How does an antibody hold a surface where charged side chains stand among small nonpolar patches and exposed backbone? Burying a charge costs it water, so a binder must balance close packing against the need for polar partners. That is the problem posed by this largely helical site on an antibiotic biosynthesis monooxygenase from Brevibacillus.

Target sequence: MLTVFIEYKVKEEQREAYLQEMSRIPQQVAERGGRGYRFYEGLDQPCLFVESFEVEDETVYQAIKAWRTGDRRFAPYLAGGLEKMHVWAFQPVALGRS

Starting antibody Fv: VH: QVQLVQSGAEVKKPGSSVKVSCKASGGNVSYPIASWVRQAPGQGLEWMGGIVLKVGYTNYAQKFQGRVTITADESTSTAYMELSSLRSEDTAVYYCAREVFIYDEDDPDDFEFDVIWGQGTTVTVSS VL: QSALTQPASVSASPGQSITISCTGTSSDVGRLENVSWYQQHPGKAPKLLIFDDSKRPSGVSHRFSGSKSGNTASLTISGLQAEDEADYYCSSDLEPPTVVFGTGTKVTVL

Nothing here is measured: structures and outcomes alike are a model's predictions. Binder residues carry VH or VL, unprefixed residues are the target's, and numbering is sequential along each chain.

Problem: VL N34 in CDR-L1 grazes D71, R72 and R73, while VL E95 in CDR-L3 pairs with R32 and rests on W67. Would VL N34Y/E95D make the binder better?

Solution: Probably, yes, and this variant becomes the parent sequence. The tyrosine lies against R73 and hydrogen-bonds to it, while the shorter acid keeps both partners. This step cannot separate their contributions.

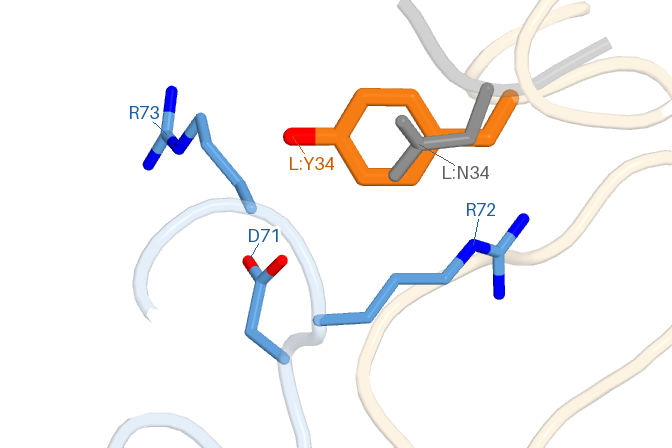
VL N34Y, old side chain gray and new orange, with target D71, R72 and R73 in blue. Here and below, any dashes link polar atoms that lie close in one sampled model; the description keeps to bonds found in a majority of the models.

Problem: VL Y34 holds R73, and VL D93 in CDR-L3 forms a salt bridge with R72. Tighter or looser predicted binding after VL Y34K/D93W?

Solution: Much looser, the model predicts. The lysine pairs with D71 but sits near positive R73, and the tryptophan covers D71 and R72. Repulsion and the lost bridge may both hurt.

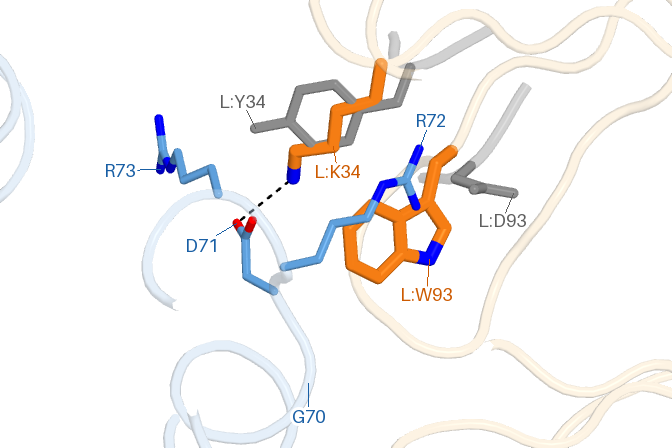
VL Y34K/D93W with target G70, D71, R72 and R73.

Problem: VH K54 in CDR-H2 only brushes E83, as VL S36 in CDR-L1 does R72. In your opinion, does VH K54R/VL S36Q push predicted affinity up or down?

Solution: Up, by prediction, and both mutations join the parent sequence. The arginine hydrogen-bonds to the backbone of L82, E83 and M85, and the glutamine to R72. Longer polar groups plausibly span gaps that their predecessors leave open.

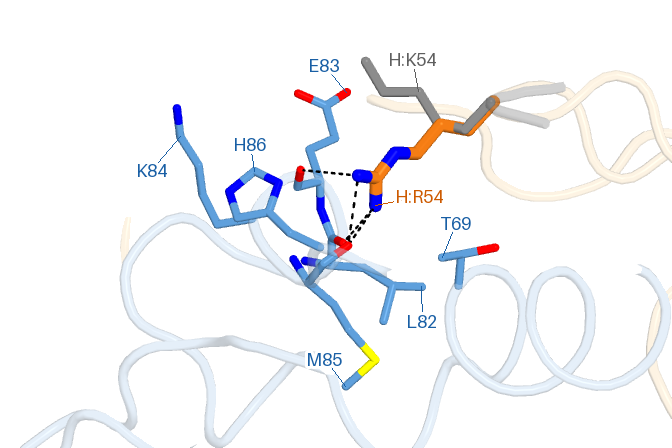
VH K54R with target L82, E83 and M85.

Problem: VH I33 in CDR-H1 skims G70, and VL Y34 rests on R73. True or false: VH I33G/VL Y34N is predicted to bind less tightly than the parent sequence.

Solution: True, and the computed loss is large. The asparagine still meets R73, but the glycine has no lasting contact. Removing a branched side chain may loosen the loop.

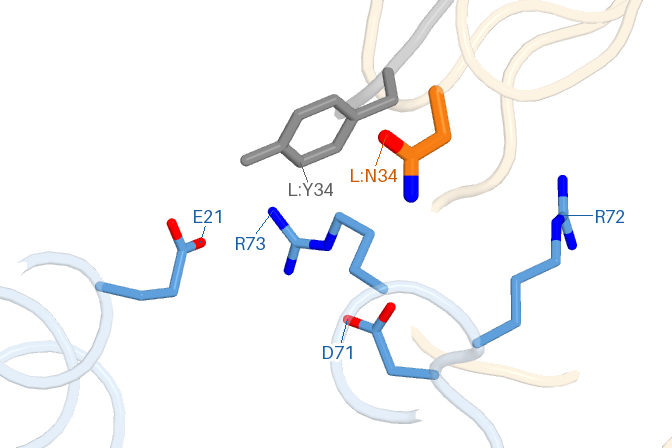
VL Y34N with target E21, D71, R72 and R73.

Problem: VL D52 in CDR-L2 forms a salt bridge with R72. Classify predicted binding after VL D52S as increased, decreased or unchanged.

Solution: Decreased, in the model. Serine hardly reaches R72, suggesting that this charge pair matters even with other acids nearby.

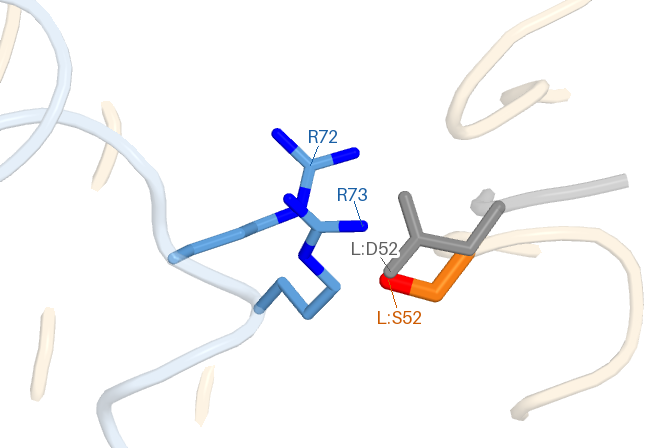
VL D52S with target R72 and R73.

Problem: In CDR-H3, VH D109 lies against K11 and hydrogen-bonds to it through backbone, while VH F113 covers R72. Would VH D109I/F113D improve the binder?

Solution: Probably not; it looks far worse. The model cannot place this variant reliably, so no contacts can explain the loss.

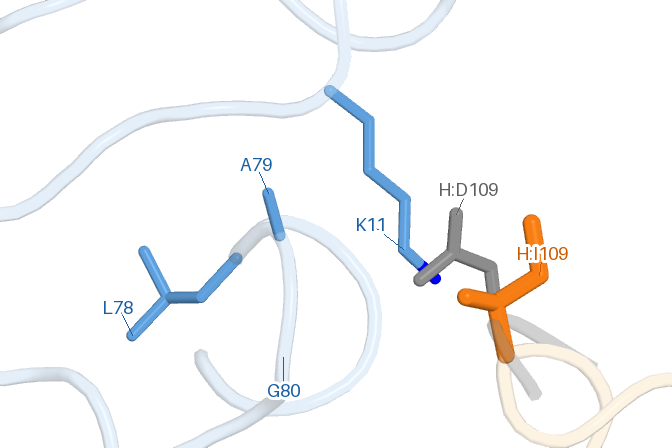
VH D109I with target K11, L78, A79 and G80.

Problem: VH F111 in CDR-H3 spans A75 and P76, and VL Y34 leans on R73. Should we expect tighter or looser binding after VH F111L/VL Y34D?

Solution: Looser, by prediction. The leucine keeps only A75, and the aspartate scarcely meets R72 or R73. Both smaller side chains probably give up useful packing.

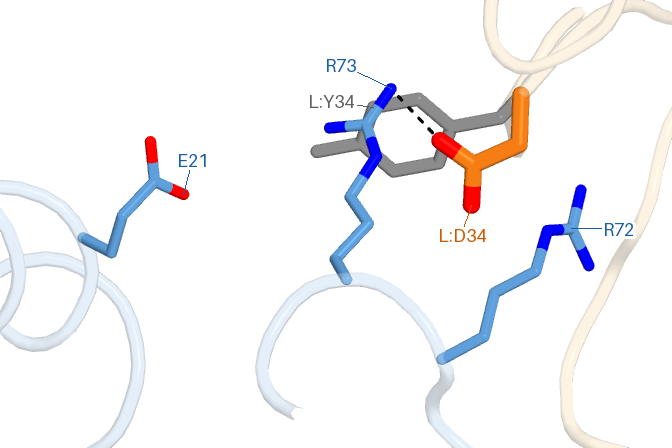
VL Y34D with target E21, R72 and R73.

Problem: VH P32 in CDR-H1 has no consistent target contact. Do you think VH P32L moves predicted affinity up or down?

Solution: Up, the model says, and the mutation enters the parent sequence. Leucine settles against G70, R72 and L82, apparently filling unused space. A hydrogen bond from VH S30 to E83 also appears.

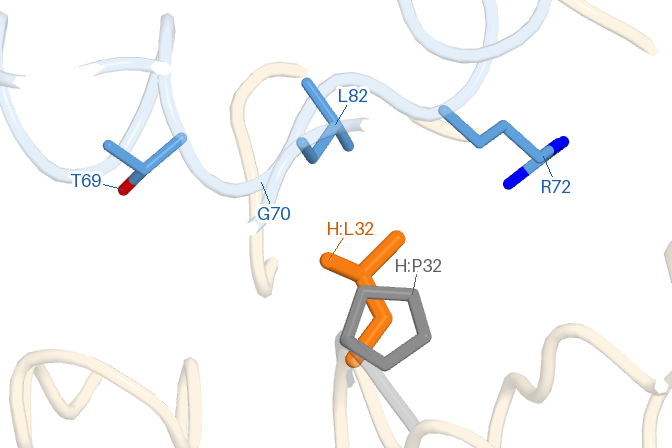
VH P32L with target T69, G70, R72 and L82.

Problem: VL D95 pairs with R32. True or false: VL D95Y weakens predicted binding relative to the parent sequence.

Solution: True, it is predicted to bind less tightly. Tyrosine merely brushes R32, and VH S30 loses its bond to E83. The missing salt bridge is the likeliest cause.

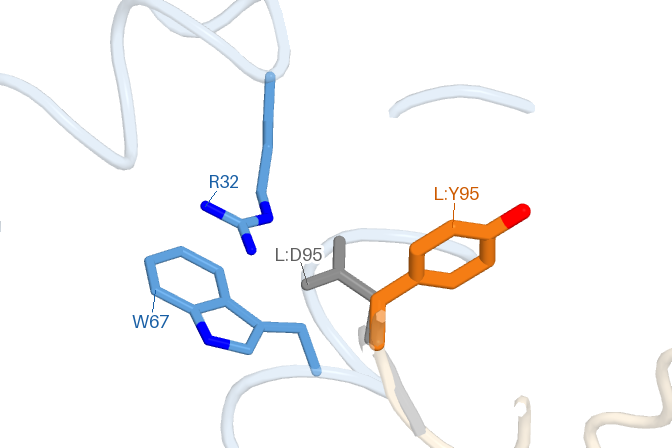
VL D95Y with target R32 and W67.

Problem: VH V55 in CDR-H2 sits on K65 and A66, and VH F113 on R72. Is predicted binding increased, decreased or unchanged by VH V55M/F113D?

Solution: Decreased, as computed. Methionine adds Q62 to the valine's contacts, but the aspartate finds no stable partner. Uncovering R72 may outweigh anything methionine offers.

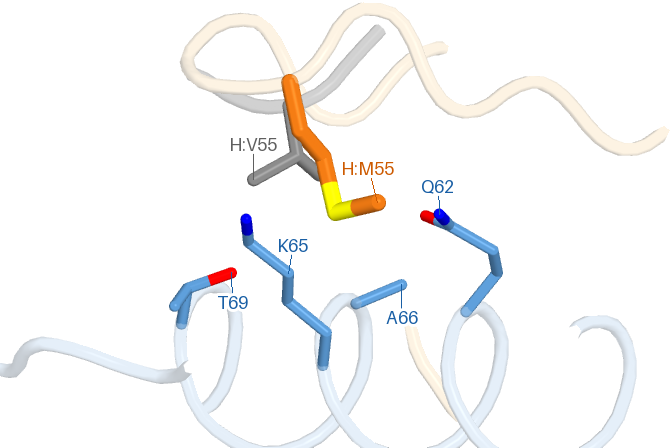
VH V55M with target Q62, K65, A66 and T69.

Problem: VH R54 bonds to the backbone of L82 and M85 and touches E83, while VL Y34 lies on R73. Would VH R54Q/VL Y34D make the binder better?

Solution: Probably not; it looks worse. Both replacements make only glancing contacts, and VH F101 loses L82. Glutamine seems too short to replace arginine's bonds, though the aspartate may share the blame.

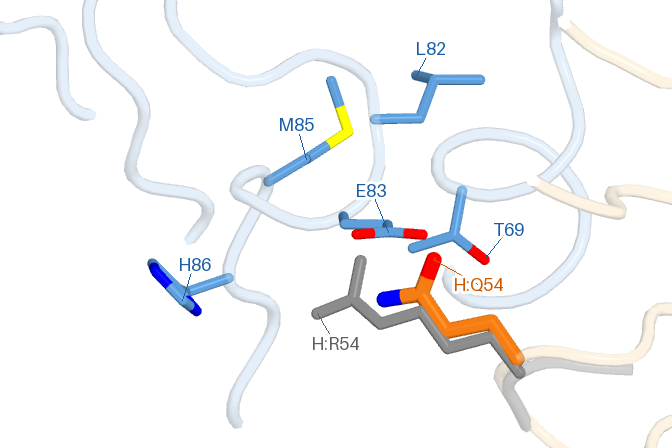
VH R54Q with target T69, L82, E83 and M85.

Problem: VL P96 in CDR-L3 nestles against W67 and G70. Tighter or looser modelled binding after VL P96D?

Solution: Far looser, by prediction. The aspartate only grazes R32, and neighbouring VL D95 loses its salt bridge. Proline may both cover this patch and shape the loop.

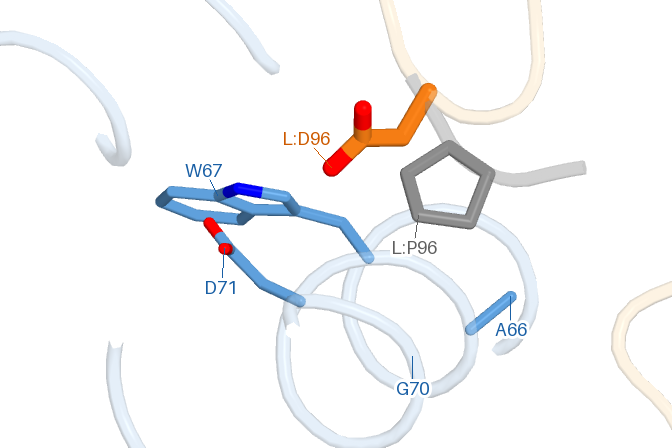
VL P96D with target A66, W67, G70 and D71.

Problem: VL P96L puts leucine in place of the same proline on W67 and G70. What is your view: does predicted affinity go up or down?

Solution: Down, in the model. Leucine meets G70 and D71 but leaves W67. Although VL D93 gains a bridge to R73, VH L32 loses G70 and L82. Nonpolar character alone seems no substitute for proline's shape.

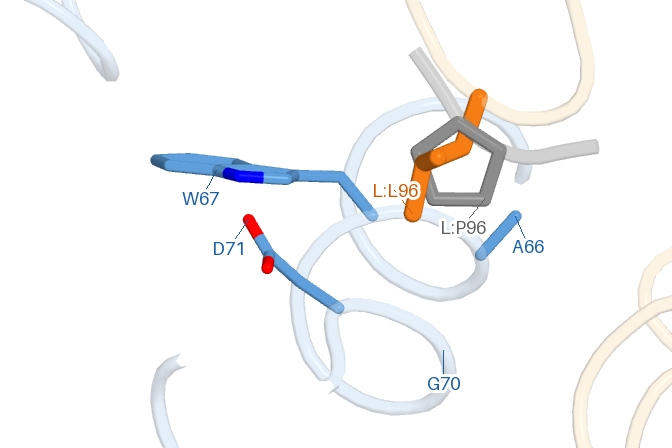
VL P96L with target A66, W67, G70 and D71.

Problem: VH I33 skims G70, and VH F101 in CDR-H3 presses against R72, A75 and L82. True or false: VH I33S/F101Q is expected to bind less tightly than the parent sequence.

Solution: True, by a wide predicted margin. Serine makes no regular contact, and glutamine hardly meets A75 or L82. Lost nonpolar packing is a plausible cause, perhaps alongside weaker loop support.

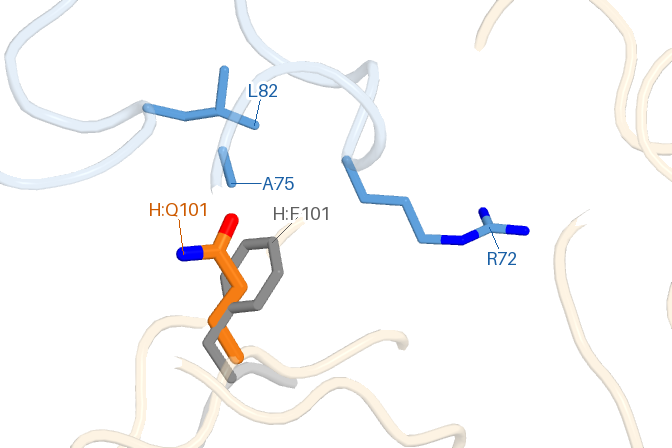
VH F101Q with target R72, A75 and L82.

Problem: VL Y34 rests on R73. Classify predicted binding after VL Y34N alone as increased, decreased or unchanged.

Solution: Roughly unchanged in the model, so the parent sequence keeps tyrosine. Asparagine also lies against R73, which apparently suffices. This points to VH I33G in the earlier paired loss, and perhaps VL E95D in the first gain, though neither is tested alone.

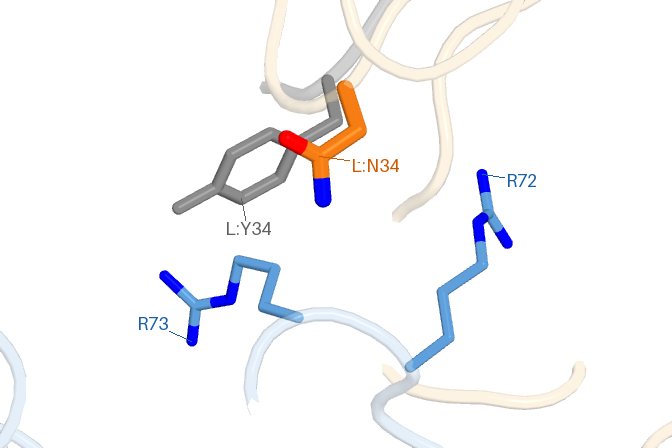
VL Y34N with target R72 and R73.

Problem: VH D109 engages K11, and VH F113 covers R72. Would VH D109T/F113K make the binder better?

Solution: Probably not; it looks much worse, and no dependable bound arrangement emerges. Removing an acid near K11 and adding a positive charge near R72 could both hurt, but there are no contacts to confirm it.

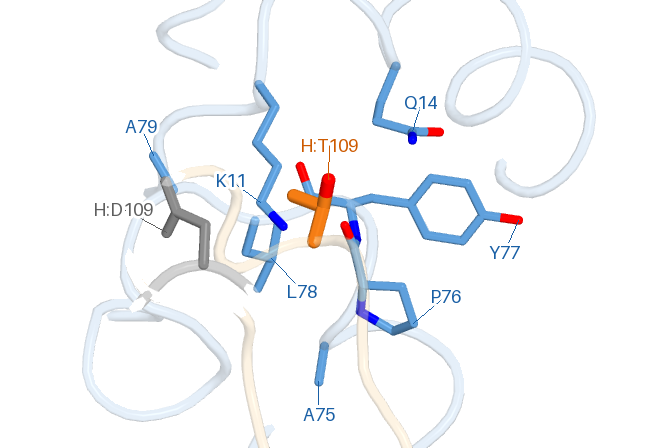
VH D109T laid onto the parent's pose, with target K11, Q14 and A75 through A79.

The best design carries VH P32L/K54R and VL N34Y/S36Q/E95D. It is predicted to be far better than the start, with moderate confidence in its modelled interface.

Final sequence: VH: QVQLVQSGAEVKKPGSSVKVSCKASGGNVSYLIASWVRQAPGQGLEWMGGIVLRVGYTNYAQKFQGRVTITADESTSTAYMELSSLRSEDTAVYYCAREVFIYDEDDPDDFEFDVIWGQGTTVTVSS VL: QSALTQPASVSASPGQSITISCTGTSSDVGRLEYVQWYQQHPGKAPKLLIFDDSKRPSGVSHRFSGSKSGNTASLTISGLQAEDEADYYCSSDLDPPTVVFGTGTKVTVL

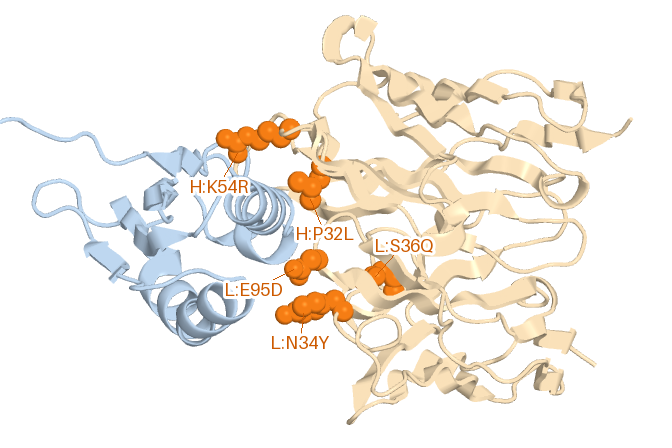
The final complex, target pale blue and binder pale orange, with side chains that differ from the start as orange spheres.

The predictions favor a binder that surrounds R72 with acids at VH 99, VL 52 and VL 93, glutamine at VL 36, and nonpolar cover from VH L32, VH F101 and VH F113. Farther out, they favor arginine at VH 54 for the backbone of L82 and M85, an acid at VL 95 for R32, and proline at VL 96 against W67 and G70. The best design also keeps VH D109 at K11, VH F111 over A75 and P76, and VH V55 and VH Y57 around A66.

VL 34 accepts tyrosine or asparagine, whereas charged residues there appear only in losing pairs. The predictions also argue against removing bridging acids, trading CDR-H3 phenylalanines for smaller or polar residues, and shrinking VH I33 despite its slight contact, although the last two warnings rest on paired mutations.